Student: What surface does this 89-residue minibinder cover on its target, a bacterial DUF6876 domain-containing protein?

The target sequence: MTDQQTQSLNGNQRNKLREQDLANFYGTEVWYRHPAFRTYLYTEGVQYVAEHGEAYWLLDKIFACHASVPKLSGEDFCSWELNKNAEGHGARLICTDGNYNELYSESILYTDFPLTSIKFYCVNNVLLLPTEY

The starting binder: SRSRYMNIVAIGNSGLGYPQKYLKENDPPGEFDYKAIVEGFDKGLKKTVEKAKKNPEFKKELKKLLKIEIKEAPPEIRKLLEKALKELN

A model of the two together, with the target as the first chain:
């Protein structure tokens, strides 16, 4: 009788990513270092998204942009959004500064990312969920 | 300053972080590792090819993407893309 109440907690690491899972991350006790872009870290919440949303590719793209796009250099705060197109399997990846000015955008031609959209912040080389900011 | 070569691995468990588990305490900062990029791309592309073999509509789209990316890819990445395209034919 107790097991079903326990399974409703958001610690279910084996299930597909759901929008409500994101609300359970308010900060982080553990930071993860990206294996190639090694000046960058990400939080427990971001790791959950990457693992349960099968989206480590998205972290790769975000950090590659920070490493290579001149407009992102020197920005202390960036907001990243992945928005799936209304039709088809494509998406848009967009980076803005803290004032909604677009710094970078890119079309993702095909993705199986499970959510319609996701937002991250990149603050001082740390990628985090808005709820962890 | 081209991150577009990463577009075709935006599927499933692809990417450099998969399936790695890192804890900050045991993994200090370091310089950019291009070898890790190429190795991760190879692993992700192989997984994507295997998924495409099981899904005819995705296979059709993937072949289009590979042809586009080959034109502008760096040499190491181009070799991997050409191998993947050949495997899908």
């Amino acid at each position: 009788m107790t097991d079903q109440q326990t399974q409703s907690l958001n610690g279910n690491q084996r299930n597909k990513l759901r929008e409500q899972d994101l609300a359970n991350f308010y900060g982080t006790e553990v930071w993860y270092r990206h294996p190639a872009f090694r000046t960058y870290l990400y939080t427990e919440g971001v790791q959950y998204v990457a693992e349960h949303g099968e989206a480590y590719w998205l972290l790769d793209k975000i950090f590659a942009c920070h490493a290579s796009v001149p407009k992102l250099s020197g920005e202390d705060f960036c907001s990243w959004e992945l928005n799936k197109n209304a039709e088809g399997h494509g998406a848009r990846l967009i980076c803005t500064d803290g004032n909604y000015n677009e710094l970078y955008s890119e079309s993702i031609l095909y993705t199986d990312f499970p959510l319609t959209s996701i937002k991250f912040y990149c603050v001082n080389n740390v990628l985090l969920l808005p709820t962890e900011y | 300053s081209r991150s577009r070569y990463m577009n075709i691995v935006a599927i499933g468990n692809s990417g450099l972080g998969y399936p790695q588990k890192y804890l900050k305490e045991n993994d200090p900062p370091g310089e950019f590792d291009y070898k890790a990029i190429v190795e991760g791309f190879d692993k992700g592309l192989k997984k994507t090819v295997e998924k495409a073999k099981k899904n005819p509509e995705f296979k059709k789209e993937l072949k289009k993407l590979l042809k586009i990316e080959i034109k502008e890819a760096p040499p190491e990445i181009r070799k991997l893309l050409e191998k993947a395209l050949k495997e899908l034919n």

Tutor: It covers a helix bearing aromatic and charged side chains, along with loops that offer hydrophobic patches beside charged residues. The structures are all modelled, so every effect on binding is a prediction rather than a measurement. Each candidate is compared with the baseline, the best design so far.

Student: Is there any binding benefit from S14N/L16F?

Tutor: No predicted benefit, and no harm. In the binder's long loop, Asn14 gains a backbone hydrogen bond with target Trp57, while Phe16 loses the one leucine makes to target Asp60. These changes may offset each other. The baseline stays.

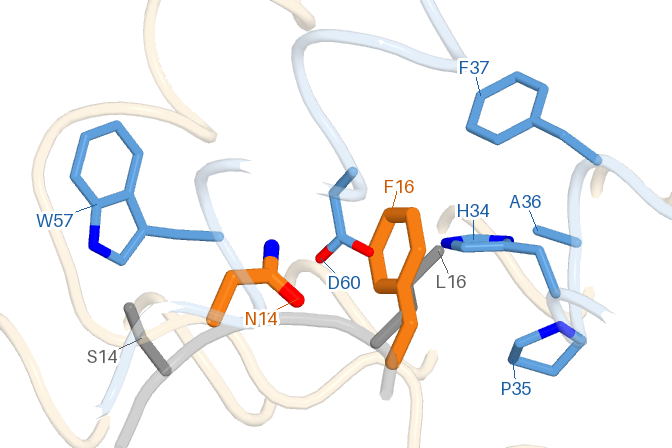
S14N/L16F near target His34, Trp57 and Asp60, with old side chains gray, new ones orange and target residues blue. Dashes in these pictures mark polar contacts in a single prediction; the text goes by what most predictions agree on, which may be fewer bonds.

Student: Is the I37F/E61Y candidate a stronger binder than the baseline, or a weaker one?

Tutor: A much stronger one, as modelled, and it becomes the baseline. Phe37, in the binder's second helix, rests against target Ala36 and Phe37, as isoleucine does. In the third helix, Tyr61 replaces a glutamate with no lasting contact and reaches target Leu109 and Tyr110. Covering more hydrophobic surface plausibly helps, though neither mutation can take sole credit.

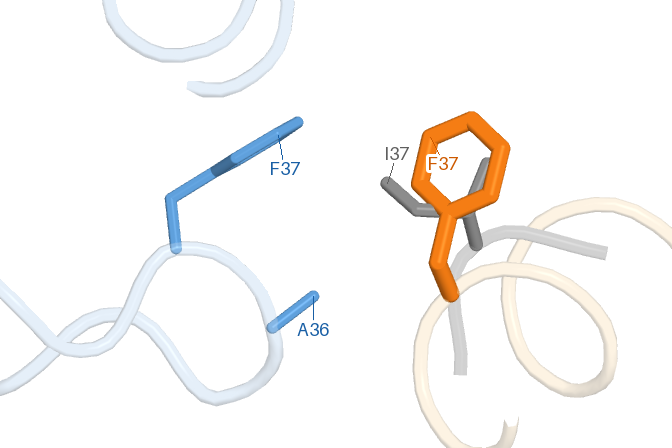
I37F beside target Ala36 and Phe37.

Student: Is I11E/D33L favourable or unfavourable for binding?

Tutor: Strongly unfavourable in the prediction, with no reliable bound arrangement. In the baseline, binder Ile11 in the first helix lies against target Leu109 and Tyr110, where a charge may fit poorly. Binder Asp33, in the loop, shares a backbone hydrogen bond with target Ala36. Either mutation could be responsible.

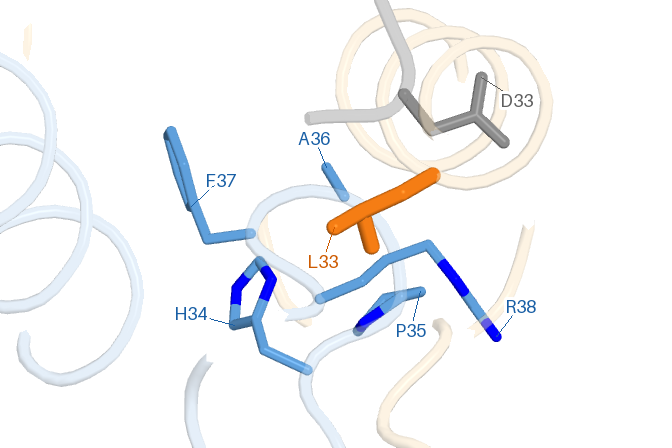
D33L laid onto the baseline pose, near target Pro35, Ala36 and Arg38.

Student: Does N7Y/D33V raise, lower or preserve binding?

Tutor: It sharply lowers predicted binding, and the binder's placement is uncertain. Binder Asn7 hydrogen-bonds to target Lys61 and Glu106, an arrangement that bulky tyrosine may not reproduce. Binder Asp33 also changes, so the cause is unresolved.

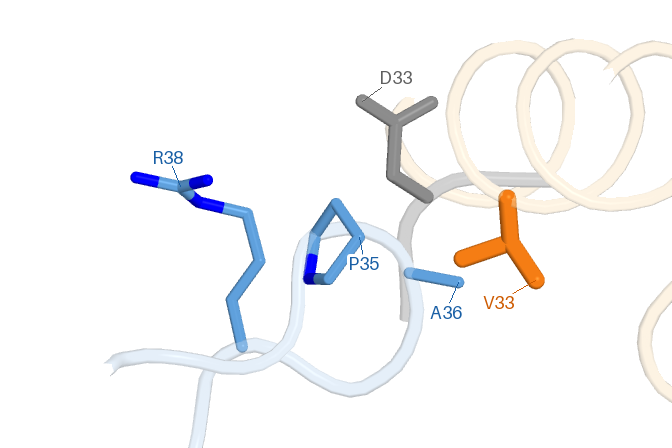
D33V near target Pro35, Ala36 and Arg38.

Student: Is it correct that Y22P/P28E outperforms the baseline?

Tutor: No, computed performance is on par, so neither mutation is kept. Binder Pro22 settles against target Val30, whereas tyrosine only grazes target Trp31 and Tyr32. Binder Glu28, like the proline it replaces, hardly engages target Arg33 and Arg38, despite its complementary charge.

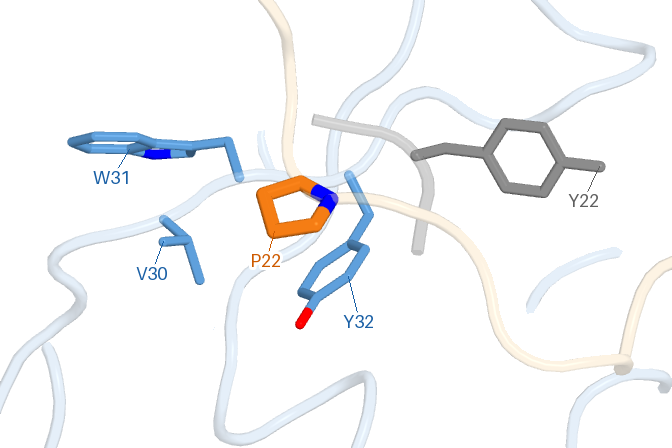
Y22P near target Val30, Trp31 and Tyr32, with the old binder laid onto the new pose.

Student: Would Y18V/D33F be a gain or a loss for binding?

Tutor: A large predicted loss, leaving no dependable pose. Valine may be too short to replace binder Tyr18 against target His34 and Pro35. All three candidates replacing binder Asp33 fare badly, suggesting that aspartate supports the loop's shape, but each carries a second mutation.

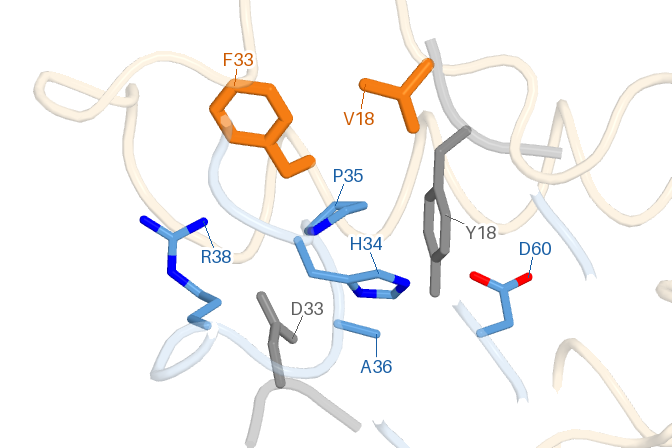
Y18V/D33F near target His34, Pro35 and Ala36.

Student: Does binding benefit from G15I/F37R?

Tutor: No, the pair is a severe predicted liability, and no convincing complex emerges. Arginine puts a charge where binder Phe37 meets nonpolar target Ala36 and Phe37. Binder Gly15 only skims the target helix, but isoleucine could restrict the loop there. Both explanations are inferences.

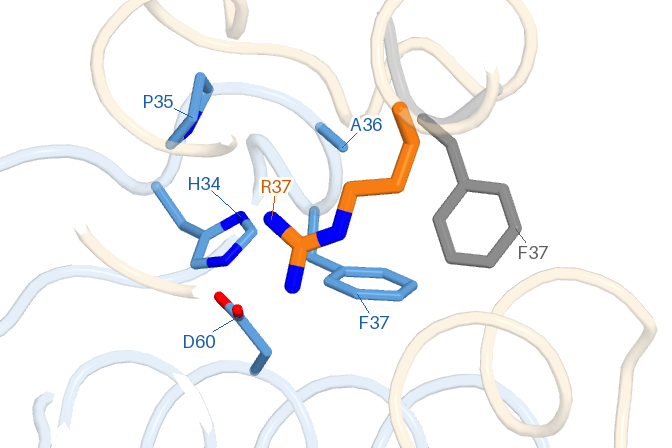
F37R laid onto the baseline pose, near target Ala36 and Phe37.

Student: Which better describes Q20L/F32V, stronger or weaker than the baseline?

Tutor: Far weaker, by prediction. Binder Leu20 cannot make glutamine's hydrogen bond to target Tyr56, and the smaller Val32 keeps contact with target Phe37 but not Ala36. The binder shifts, and its first helix loses contacts with target Asp60 and Lys61, so these loop residues may help position distant parts.

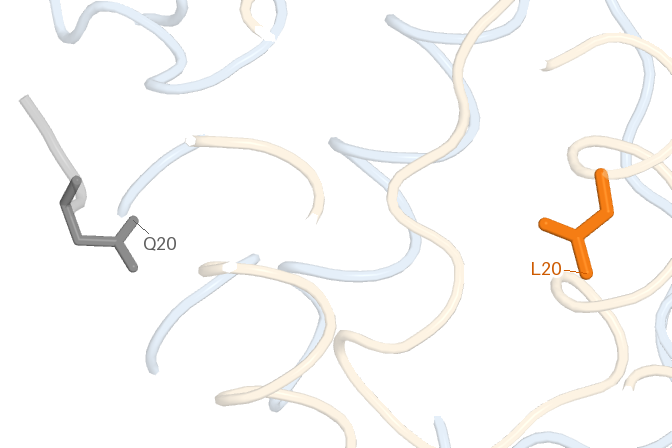
Q20L, with the old binder laid onto the new pose.

Student: Is R2Y favourable or unfavourable?

Tutor: Neither; it looks neutral in the model and is not kept. Binder Arg2 brushes target Phe37, and tyrosine brushes target Ala64 and Ser68. This position seems too peripheral to matter much.

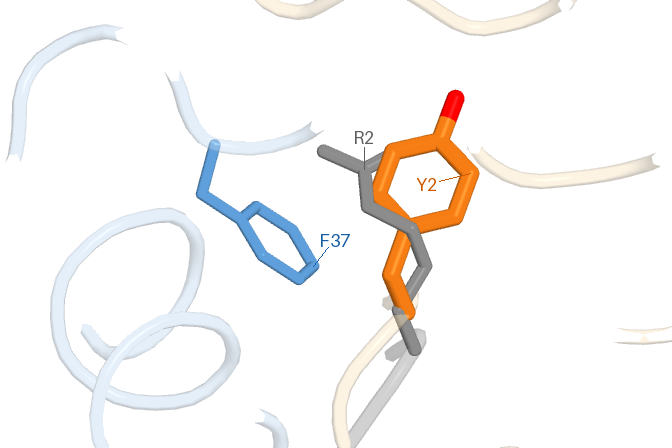
R2Y near target Phe37.

Student: Is binding raised, lowered or preserved by I11R/P29S?

Tutor: Greatly lowered, the prediction says. Binder Arg11 scarcely reaches target Tyr110, giving up isoleucine's hydrophobic packing, and Ser29 loses proline's contact with target Arg33. The pose moves, and binder Asn7 loses its bond to target Glu106. Losing either nonpolar contact could explain this.

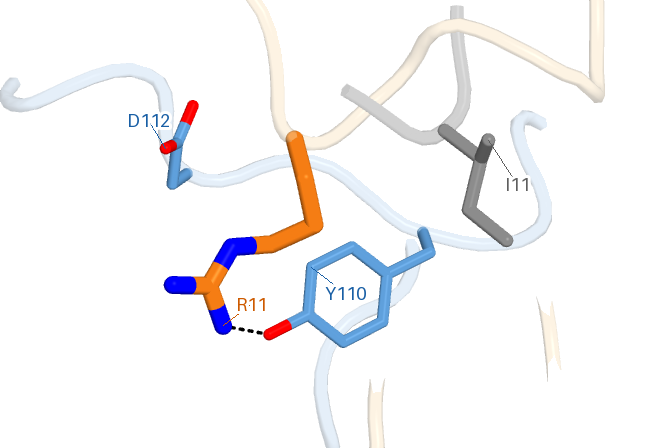
I11R near target Tyr110 and Asp112, with the old binder laid onto the new pose.

Student: Is it fair to say F58K outperforms the baseline?

Tutor: Yes, by a wide predicted margin, and it becomes the baseline. In the binder's third helix, Lys58 retains phenylalanine's contact with target Tyr110 and adds a salt bridge to target Asp112. Binder Asn13 also switches from target Trp57 to Glu54. The bridge may contribute, but so may removing a bulky ring beside an acidic residue.

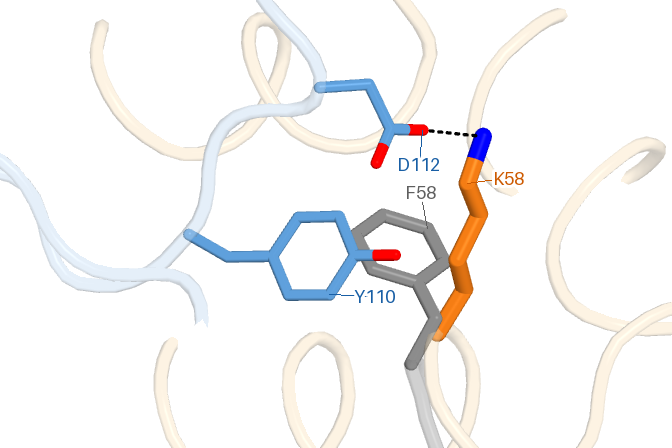
F58K beside target Tyr110 and Asp112.

Student: Would Y18T/P28W be a gain or a loss?

Tutor: A heavy computed loss. Binder Thr18 lacks tyrosine's contact with target Pro35. Binder Pro28 makes backbone hydrogen bonds to target Arg33 and Arg38, whereas tryptophan lies against target Phe37, Ala64, Ala67 and Ser68 in a shifted pose. First-helix contacts disappear too, and the new packing apparently cannot compensate.

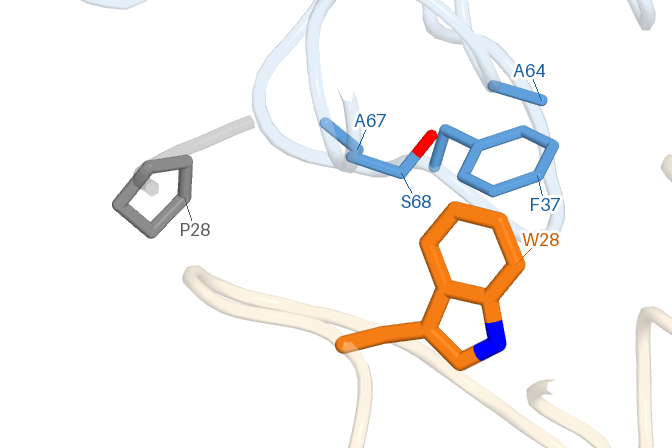
P28W near target Phe37, Ala64, Ala67 and Ser68, with the old binder laid onto the new pose.

Student: Any binding benefit from Y61V?

Tutor: Neither benefit nor harm is predicted, so binder Tyr61 stays. Valine loses contact with target His89 but still covers Leu109 and Tyr110, suggesting that this patch needs nonpolar contact more than an aromatic ring.

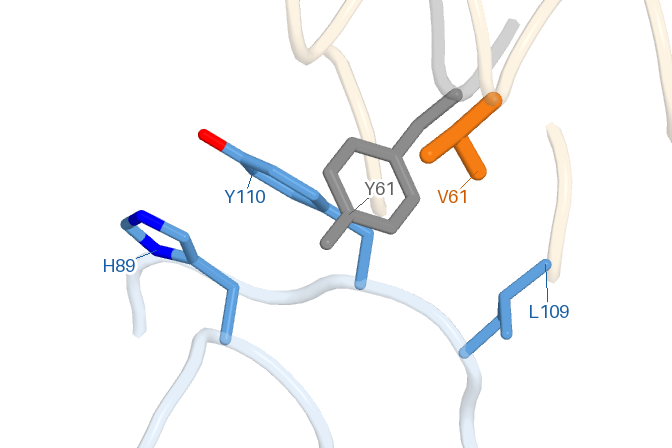
Y61V beside target His89, Leu109 and Tyr110.

Student: Does V9L/Y22P make a stronger or a weaker binder?

Tutor: A stronger one, as predicted, and both mutations enter the baseline. Binder Leu9, like valine, only grazes target Trp57. Binder Pro22 nestles against target Val30 and Tyr32, where tyrosine makes little contact, and neighbouring Leu23 gains a backbone hydrogen bond with target Trp31. Proline may steady the loop, but it is neutral alongside P28E on an earlier baseline, so the credit belongs to the pair.

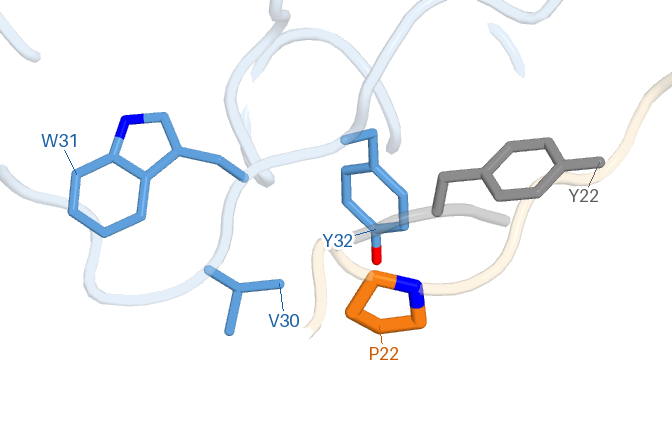
Y22P near target Val30, Trp31 and Tyr32, with the old binder laid onto the new pose.

Student: Would you call K58V favourable or unfavourable?

Tutor: Neither; it is computed to be neutral, and binder Lys58 stays. Valine loses the salt bridge and most contact with target Tyr110, while binder Lys51 takes over pairing with target Asp112. That may compensate, or the earlier gain may owe more to removing phenylalanine than to adding lysine.

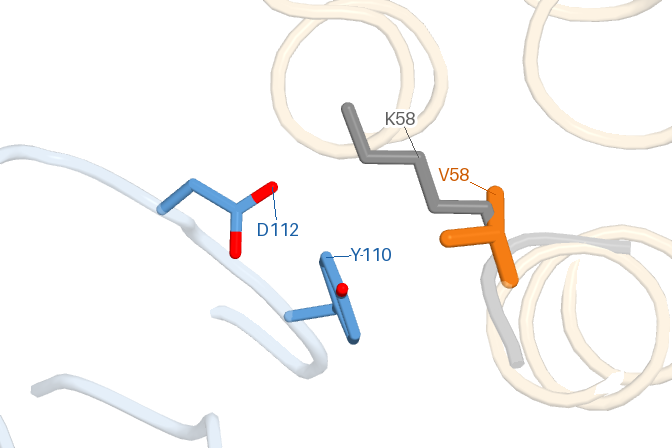
K58V beside target Tyr110 and Asp112.

Student: Does S3Q raise, lower or preserve binding?

Tutor: It preserves predicted binding, leaving the baseline unchanged. Binder Ser3 hydrogen-bonds to target Lys61, while glutamine leans on target Ala64 instead, apparently an even trade.

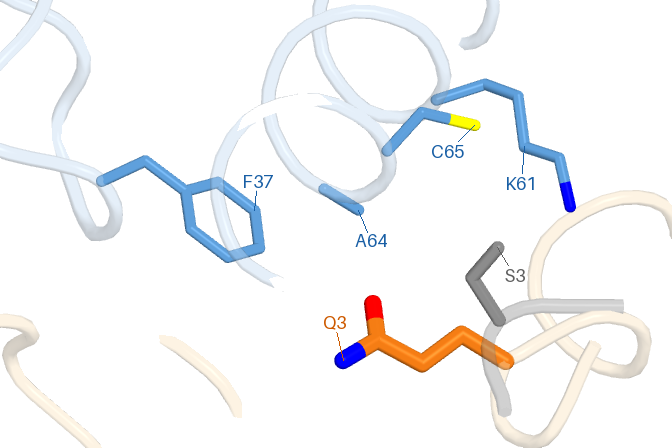
S3Q near target Lys61 and Ala64.

Student: Is it correct that N13S beats the baseline?

Tutor: No, the two are expected to bind about equally, so binder Asn13 remains. It touches target Glu54 and hydrogen-bonds to Asp112, while the shorter serine hardly reaches either. The contacts don't explain why that costs so little.

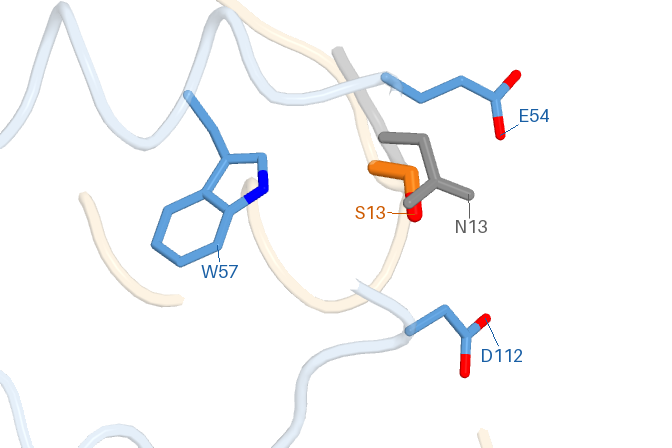
N13S near target Glu54, Trp57 and Asp112.

Student: Is L16M/L23V a gain or a loss?

Tutor: Neither one in the prediction, and the baseline holds. Binder Met16 keeps leucine's backbone hydrogen bond to target Asp60. Binder Val23 keeps the one with target Trp31, while exchanging contact with target Leu41 for Tyr32. Retaining those bonds may be what makes the swaps tolerable.

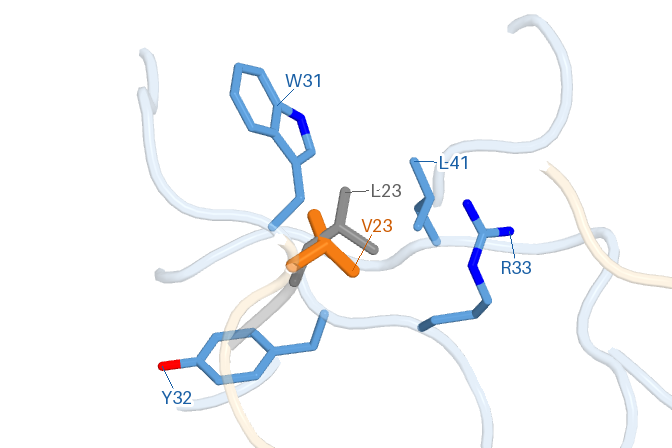
L23V near target Trp31, Tyr32, Arg33 and Leu41.

Student: Which design is best overall?

Tutor: The one carrying V9L/Y22P/I37F/F58K/E61Y. It is predicted to bind far better than the start, with a confidently modelled interface.

Its sequence: SRSRYMNILAIGNSGLGYPQKPLKENDPPGEFDYKAFVEGFDKGLKKTVEKAKKNPEKKKYLKKLLKIEIKEAPPEIRKLLEKALKELN

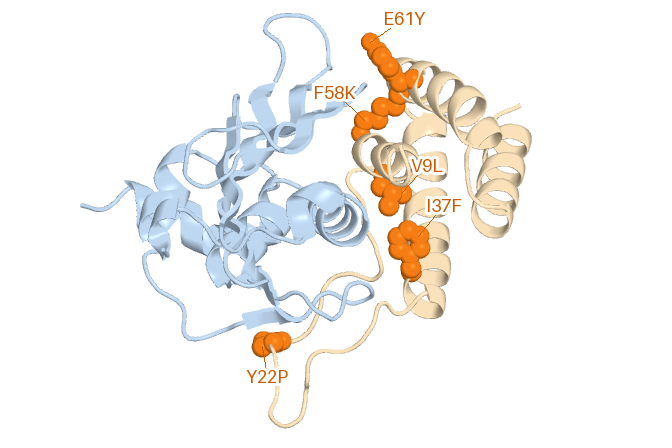
The final complex, with the target pale blue, the binder pale orange and side chains that differ from the start as orange spheres.

Student: What does this target want from a binder?

Tutor: The predictions favour nonpolar cover on two patches. Target Ala36 and Phe37 take binder Phe32 and Phe37. Target Leu109 and Tyr110 take binder Ile11, Leu65 and either tyrosine or valine at 61. Beside them, binder position 58 does better with lysine than phenylalanine, and valine serves about as well, with binder Lys51 then pairing with target Asp112.

They also favour keeping binder Asn7 bonded to target Lys61 and Glu106, and binder Tyr18 against target Pro35. The binder's loop does best with Pro22 beside target Val30, and backbone bonds from binder positions 16, 23 and 33 to target Asp60, Trp31 and Ala36, respectively. Binder positions 2, 3 and 13 tolerate the substitutions tried.

The changes to avoid in the binder are charges at 11 or 37, hydrophobic replacements for Asp33, smaller side chains at 18 or 32, and bulky rings at 7 or 28. Each of these warnings comes from paired mutations, so the individual causes remain uncertain.